Client: The target is bacterial 2,3,4,5-tetrahydropyridine-2,6-dicarboxylate N-acetyltransferase.

Target sequence: MCTRAAVLIGDHVMFGPNVTVITGSHRTDIVGRYMSTIGNDEKLPDNDSPIVFEGDNWVATGATILKGVTIGYGSIVAAGAIVTNDVPPFCVVGGVPAKIIKMRFREDVLKEHVRILDGLK

Starting nanobody, numbered sequentially: QVQLQESGGGLVQPGGSLRLSCAASGFISSLDVLSWVRQAPGEGREWVSYISGNGNFAYYADSVKGRFTIARDNVKNTLYLLMDSLKSDDTAVYYCARIGLRSTRLRSVSGLDVWGQGTQVTVSS

Backbone model:
């Protein structure tokens, strides 16, 4: 658990081994100060930002998720990816920095997938 | 064809409250991410809030955190914005919008692919 900001994990999230989740950072912008001397009480609001996994996610082995990132519902983070920006729903991202590789489904198949999930009762 | 229509705007005194509604017609699924955006007079558009498709996660601009609440009703295909503790700086036309499937910037106005016509909110004494 990161003590700097929340990590919110929705339902049906799978993590592979060695996934790193970092909600914190440091100020880099103060002229005349070494970064190591800038205390937590001096941080800007976005230095420490929550990370959200919205649900039905697969975060593969060795991936890193940085502060303020939302992993959209149904999305996959490929192995070894470094995710620095929000991930939209139902896509696959990979690389350093992570980019969208593809969508999980064609749009018509995705609509059917969601309809079925909405009807599970 | 997806269409979005906002309602609920009006004139309110500072400290007051309003509830905006956005009715969706045509096909809107529970996977569509919906957003509120505002445009103050003479200014650019500013992202206000978005909510996940299933409604379980809500996100807010720093300028409205703690004062505004977004919600969605996927049965009625309706998006809501409850605005409390309104300030003069909140005066704007408020739009609801859909975030496009390939957008990687969910907390911005870029990547919004369907827009409503807007509803005016005026906060003045």

Consultant: All structures and binding changes here are computed, not measured, and reflect how a structure prediction model rates each variant's interface.

Client: What does F57R, in the binder's CDR2, do in the first round?

Consultant: It is predicted to weaken binding sharply. The binder's Phe57 rests against Val52 and Glu54 of the target, whereas the arginine variant cannot be placed reliably. A positive charge might seem a good match for that glutamate, but the site probably needs the flat, nonpolar ring. Phe57 stays.

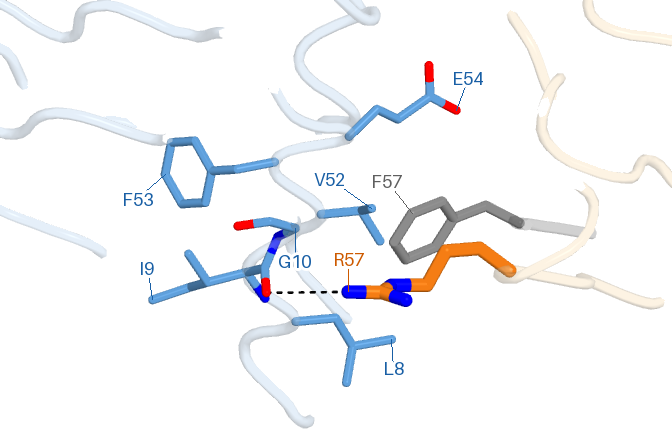
F57R near target Val52 and Glu54, with the old side chain in gray, the new one in orange and target residues in blue. Here and below, any dashes link polar atoms that lie close in one sampled model; the description keeps to bonds found in a majority of the models.

Client: What about S30T, in CDR1?

Consultant: It ranks about the same. Serine and threonine both just graze the target's Val114 and Asp118, so the added methyl group seems to find little to do. The starting sequence remains the best design so far.

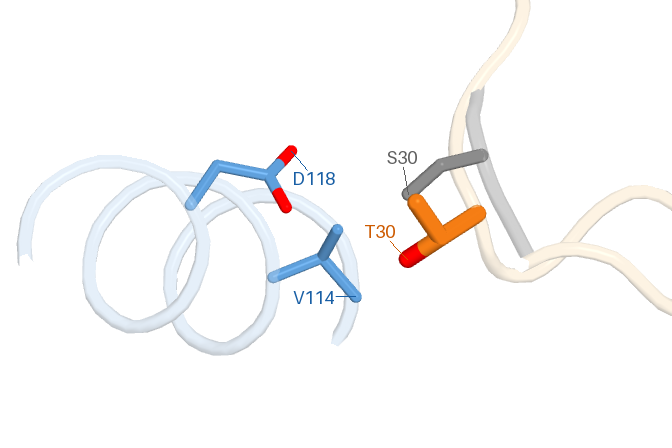
S30T beside target Val114 and Asp118.

Client: And F27M/S52T, across CDR1 and CDR2?

Consultant: The pair underperforms in silico and is dropped. Originally, binder Phe27 brushes target Lys111 and binder Ser52 brushes target Glu54. The variant has no dependable placement, and those faint contacts don't reveal which mutation is responsible.

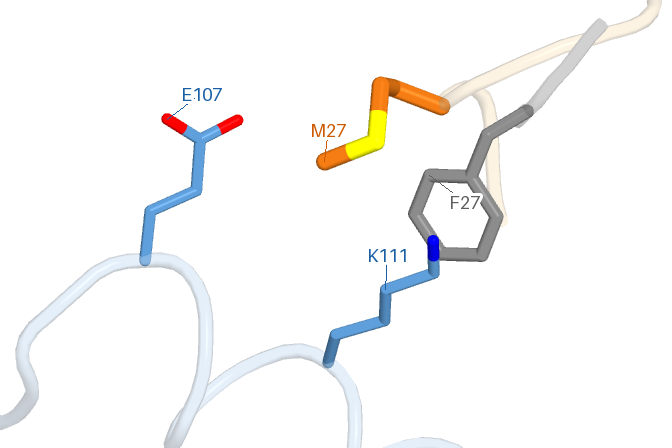
F27M with target Glu107 and Lys111.

Client: How does S30D/R102L fare?

Consultant: It comes out far behind in the prediction, so neither mutation is kept. The binder's Ser30 lies near target Asp118, which could repel an aspartate, while its Arg102, in CDR3, skims target Ile100 and Met103. The variant's position on the target is uncertain, and either change could be the cause.

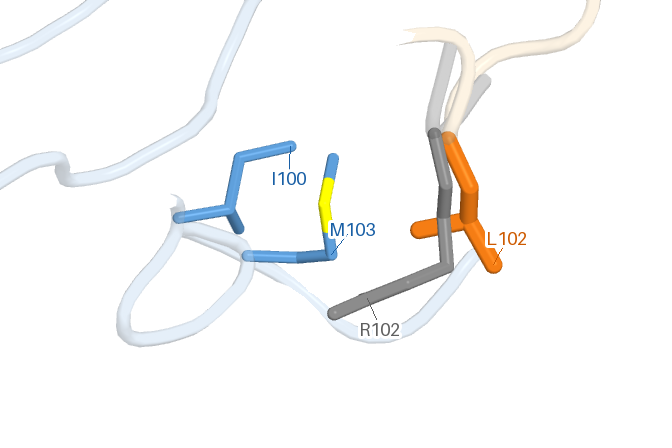
R102L near target Ile100 and Met103, with the variant laid onto the earlier design's pose.

Client: What happens with R102I alone?

Consultant: It ranks far worse, and Arg102 stays. Isoleucine looks suited to the target's nonpolar Ile100 and Met103, yet no convincing complex emerges. The arginine's light contacts don't explain so large a loss, though its length or charge may matter. Losing it may also have hurt in the previous round.

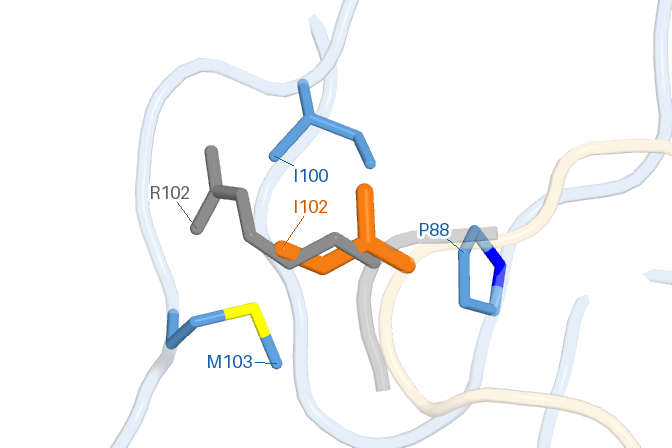
R102I with target Pro88, Ile100 and Met103.

Client: How about L31A, in CDR1?

Consultant: This one is predicted to strengthen binding and becomes the best design so far. Alanine meets the same hydrophobic target patch as leucine did: Phe90, Leu110 and Val114. Elsewhere, binder Tyr50 gains a hydrogen bond to target Glu54, and binder Asn54 and Phe57 settle against target Tyr73 and Leu8, respectively. My inference is that the smaller side chain lets CDR2 seat more closely.

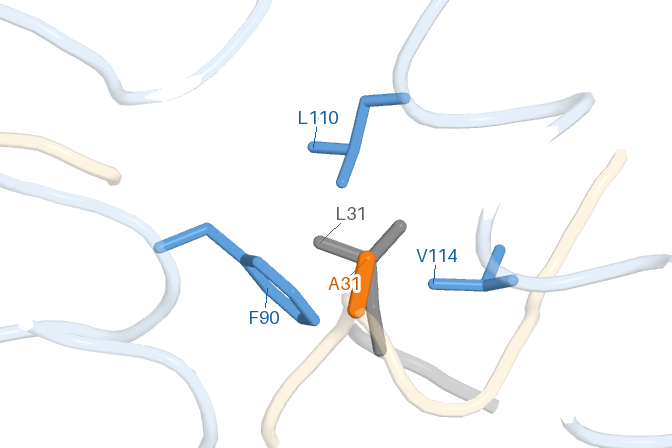
L31A against target Phe90, Leu110 and Val114.

Client: With Ala31 in place, what does S30W/F57T do?

Consultant: It underperforms badly in silico and is discarded. In the best design so far, binder Ser30 hydrogen-bonds to target Asp118, and binder Phe57 covers target Leu8, Gly10, Val52 and Glu54. The variant cannot be positioned with confidence. Tryptophan may crowd the target helix and threonine may leave the ring's site underfilled, but the effects can't be separated.

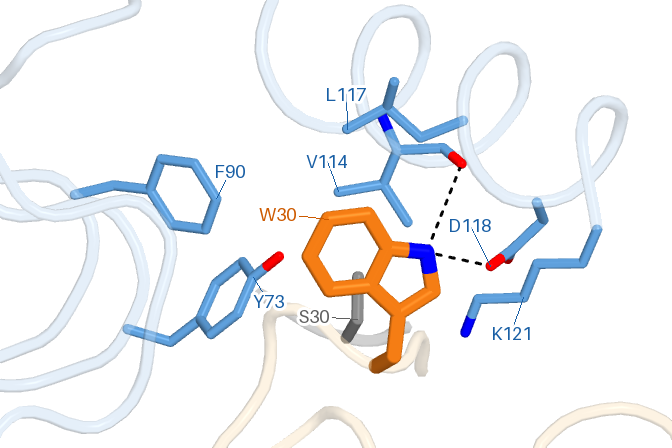
S30W among target Tyr73, Phe90, Val114 and Asp118.

Client: And R107E, in CDR3?

Consultant: Predicted binding is greatly diminished, so Arg107 is retained. That binder arginine hydrogen-bonds to target Thr70, and in the starting design it also formed a salt bridge with target Asp86. Glutamate gives no trustworthy arrangement, plausibly because it brings a negative charge toward an acidic part of the target.

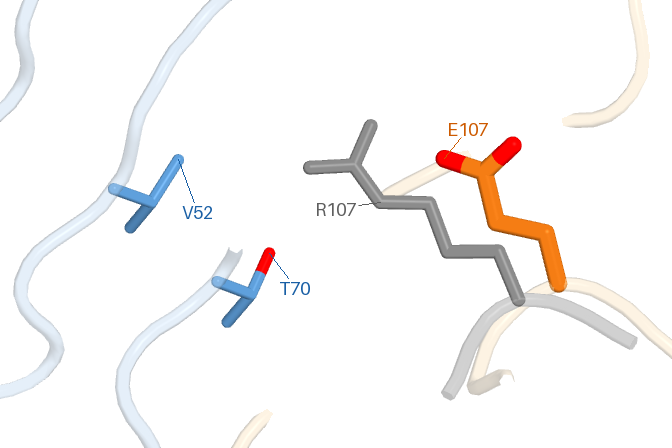
R107E near target Val52 and Thr70.

Client: Where does A31F land?

Consultant: It ranks worse, and Ala31 stays. Compared with alanine, the ring keeps the target's Phe90 and Val114 and reaches its Tyr73 and Leu117, but gives up its Leu110. Binder Leu101 also gains contact with target Met103. Since both leucine and phenylalanine trail alanine, bulk here probably disturbs the fit even when it touches more of the target.

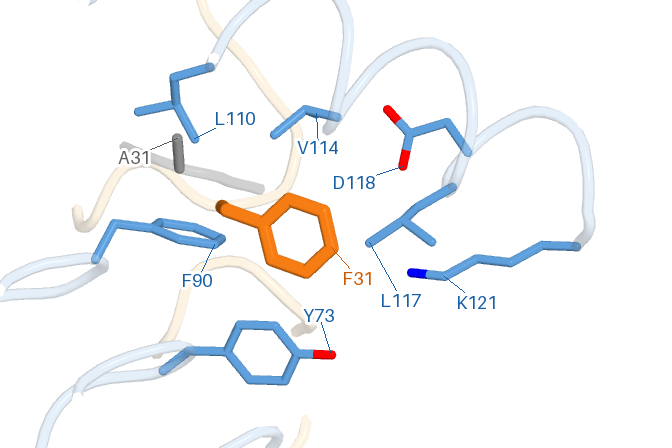
A31F among target Tyr73, Phe90, Leu110, Val114 and Leu117.

Client: What does the prediction say about L101G, in CDR3?

Consultant: It comes out far behind and is not kept. The binder's Leu101 only grazes target Pro88, Ile100 and Met103, yet with glycine the complex becomes uncertain. Those contacts hardly account for the loss; glycine may make the loop too flexible to hold its shape.

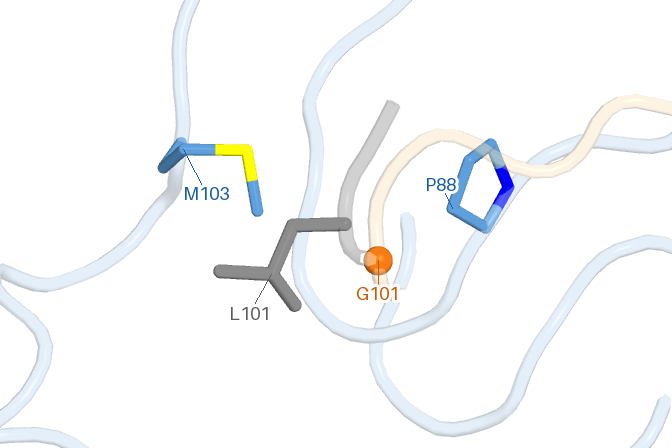
L101G beside target Pro88 and Met103.

Client: What comes of V33P/R105K, in CDR1 and CDR3?

Consultant: The pair outperforms the best design so far in silico, and both mutations carry forward. Binder Pro33 sits against target Pro89, as valine did. Binder Lys105 lightly touches target Asn85 as well as the Asp86 that arginine brushed. The target's Glu54 gains packing from binder Tyr50 but loses its hydrogen bond with binder Tyr59. Proline might stiffen CDR1, but the contacts offer no clear explanation, and neither mutation can take the credit alone.

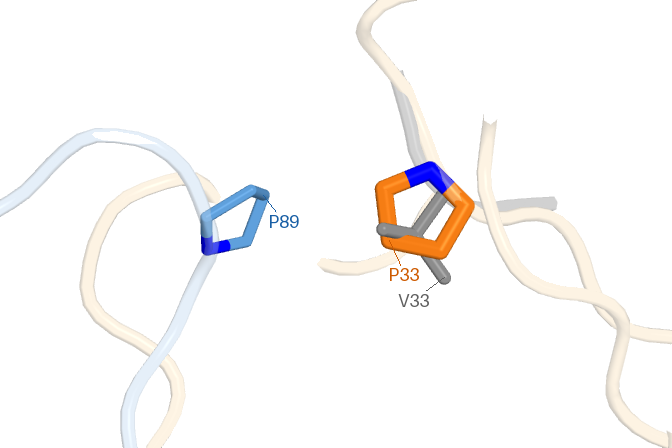
V33P against target Pro89.

Client: How does L101R do on that background?

Consultant: It is predicted to boost binding, making it the best design so far. Where leucine only skimmed target Pro88 and Met103, the binder's Arg101 forms a salt bridge with Glu107 on the target helix. Binder Ile28 also comes to rest on that helix, at Leu110, Lys111 and Val114. These gains apparently outweigh losing binder Ser30's hydrogen bond to target Asp118 and binder Tyr50's packing against target Glu54.

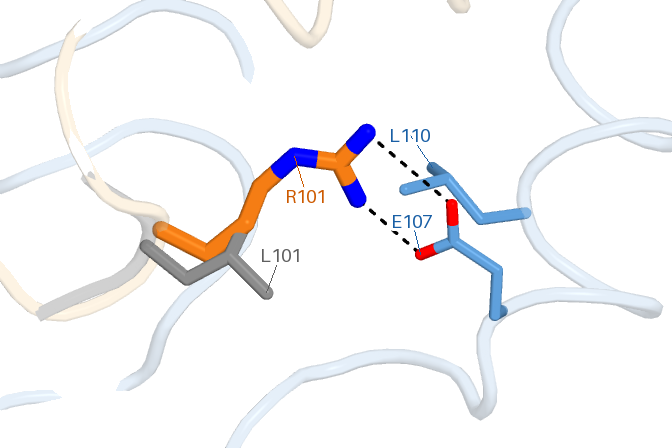
L101R with target Glu107 and Leu110.

Client: And A31Y/R101K?

Consultant: That combination ranks worse and is set aside. Binder Ala31 contacts target Phe90 and Leu110, while tyrosine lies against the target's Tyr73, Phe90, Val114 and Leu117. Binder Lys101 keeps the positive charge but loses the salt bridge to target Glu107. The binder's Ile28 also leaves the helix, although its Phe27 gains target Lys111 and its Ser30 regains the bond to target Asp118. This round alone can't apportion the loss.

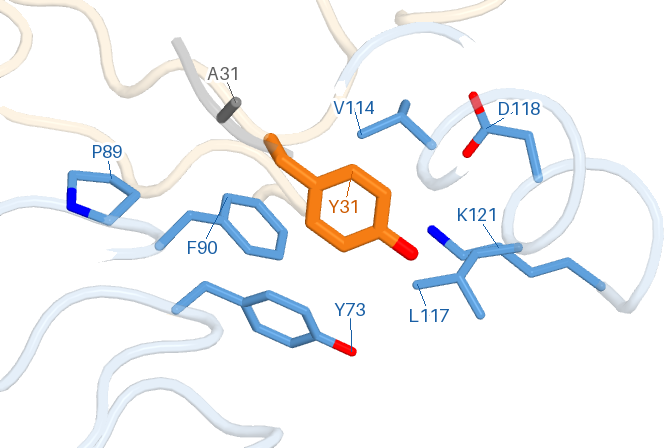
A31Y among target Tyr73, Phe90, Val114 and Leu117.

Client: What about Y59H/T104W, in CDR2 and CDR3?

Consultant: Together they are predicted to weaken binding greatly, and neither is adopted. Binder Tyr59 leans on target Val52 and hydrogen-bonds to target Thr70, both of which histidine scarcely reaches. Binder Thr104 makes a backbone-to-backbone hydrogen bond with target Asp86. Tryptophan trades that bond for broad packing, including the target's Asn85, Val87, Val93 and Ile100, and binder Ser52 gains contact with target Glu54. The extra packing evidently doesn't compensate.

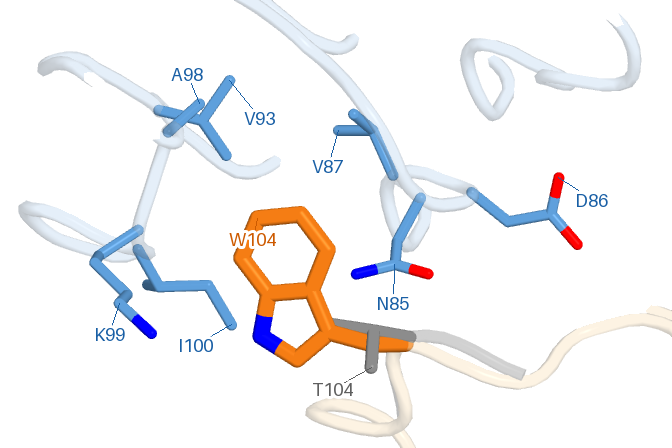
T104W among target Asn85, Asp86, Val87, Val93 and Ile100.

Client: What does Y59H do by itself?

Consultant: It comes out roughly level in the prediction, so Tyr59 stays. Histidine again has only faint contact with target Val52 and Thr70, and binder Ile28 leaves the helix. In exchange, the binder's Ser30, Ala31 and Arg101 gain contacts with target Asp118, Val114 and Glu107, respectively. This points to T104W as the main liability in the previous round, perhaps because its bulk pulls the paired backbones apart.

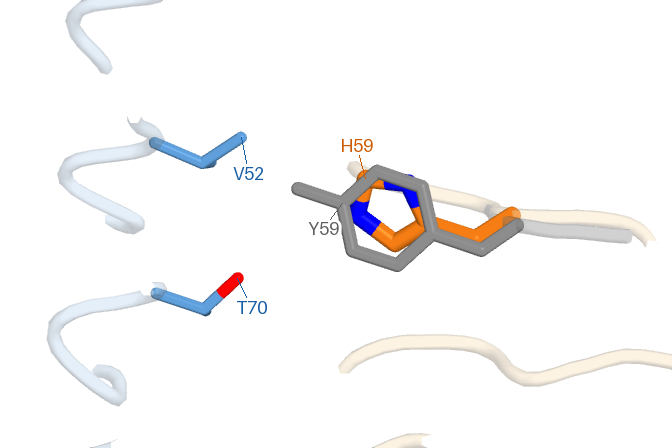
Y59H beside target Val52 and Thr70.

Client: And A31Y by itself?

Consultant: It underperforms in silico, so Ala31 is kept. Tyrosine again keeps the target's Phe90 and trades its Leu110 for Tyr73, Val114 and Leu117. Binder Ile28 loses its hold on the helix, while binder Phe27 and Ser29 pick up contacts there. This fits a preference for a small residue at position 31. Because A31Y suffices for a loss, the cost of R101K remains unknown.

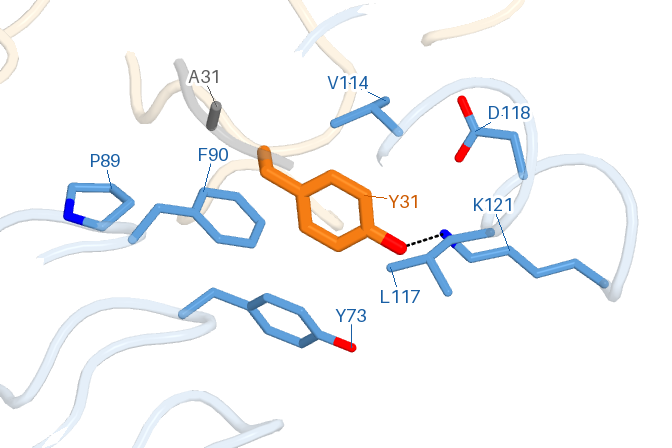
A31Y with target Tyr73, Phe90, Val114 and Leu117.

Client: Which design is best overall?

Consultant: The one carrying L31A/V33P/L101R/R105K. It ranks far better than the start, and its interface is predicted with confidence.

Its sequence: QVQLQESGGGLVQPGGSLRLSCAASGFISSADPLSWVRQAPGEGREWVSYISGNGNFAYYADSVKGRFTIARDNVKNTLYLLMDSLKSDDTAVYYCARIGRRSTKLRSVSGLDVWGQGTQVTVSS

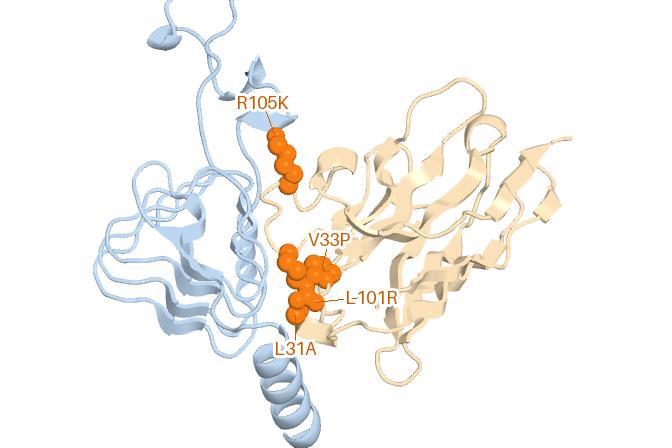
The whole final complex, with the target in pale blue, the binder in pale orange and side chains that differ from the start as orange spheres.

Client: So what does this target want from a binder?

Consultant: In CDR1, the predictions favor a small side chain at position 31, with alanine facing target Phe90 and Leu110, and binder Ile28 lying along the target helix. Binder Pro33 meets target Pro89, though it is supported only jointly with Lys105. In CDR2, they favor an aromatic Phe57 over the target's Leu8, Gly10, Val52 and Glu54, with binder Tyr50 hydrogen-bonding to that glutamate.

In CDR3, they favor arginines: Arg101 pairing with target Glu107, Arg102 lying against target Ile100 and Met103, and Arg107 bonding to the backbone of target Gly68. The binder's Thr104 and Leu106 hold target Asp86 through backbone hydrogen bonds.

The binder tolerates threonine at 30 and histidine at 59. The predictions argue against bulk at 31 and probably 104, glycine at 101, an aliphatic replacement at 102, a negative charge at 107, and losing the ring at 57.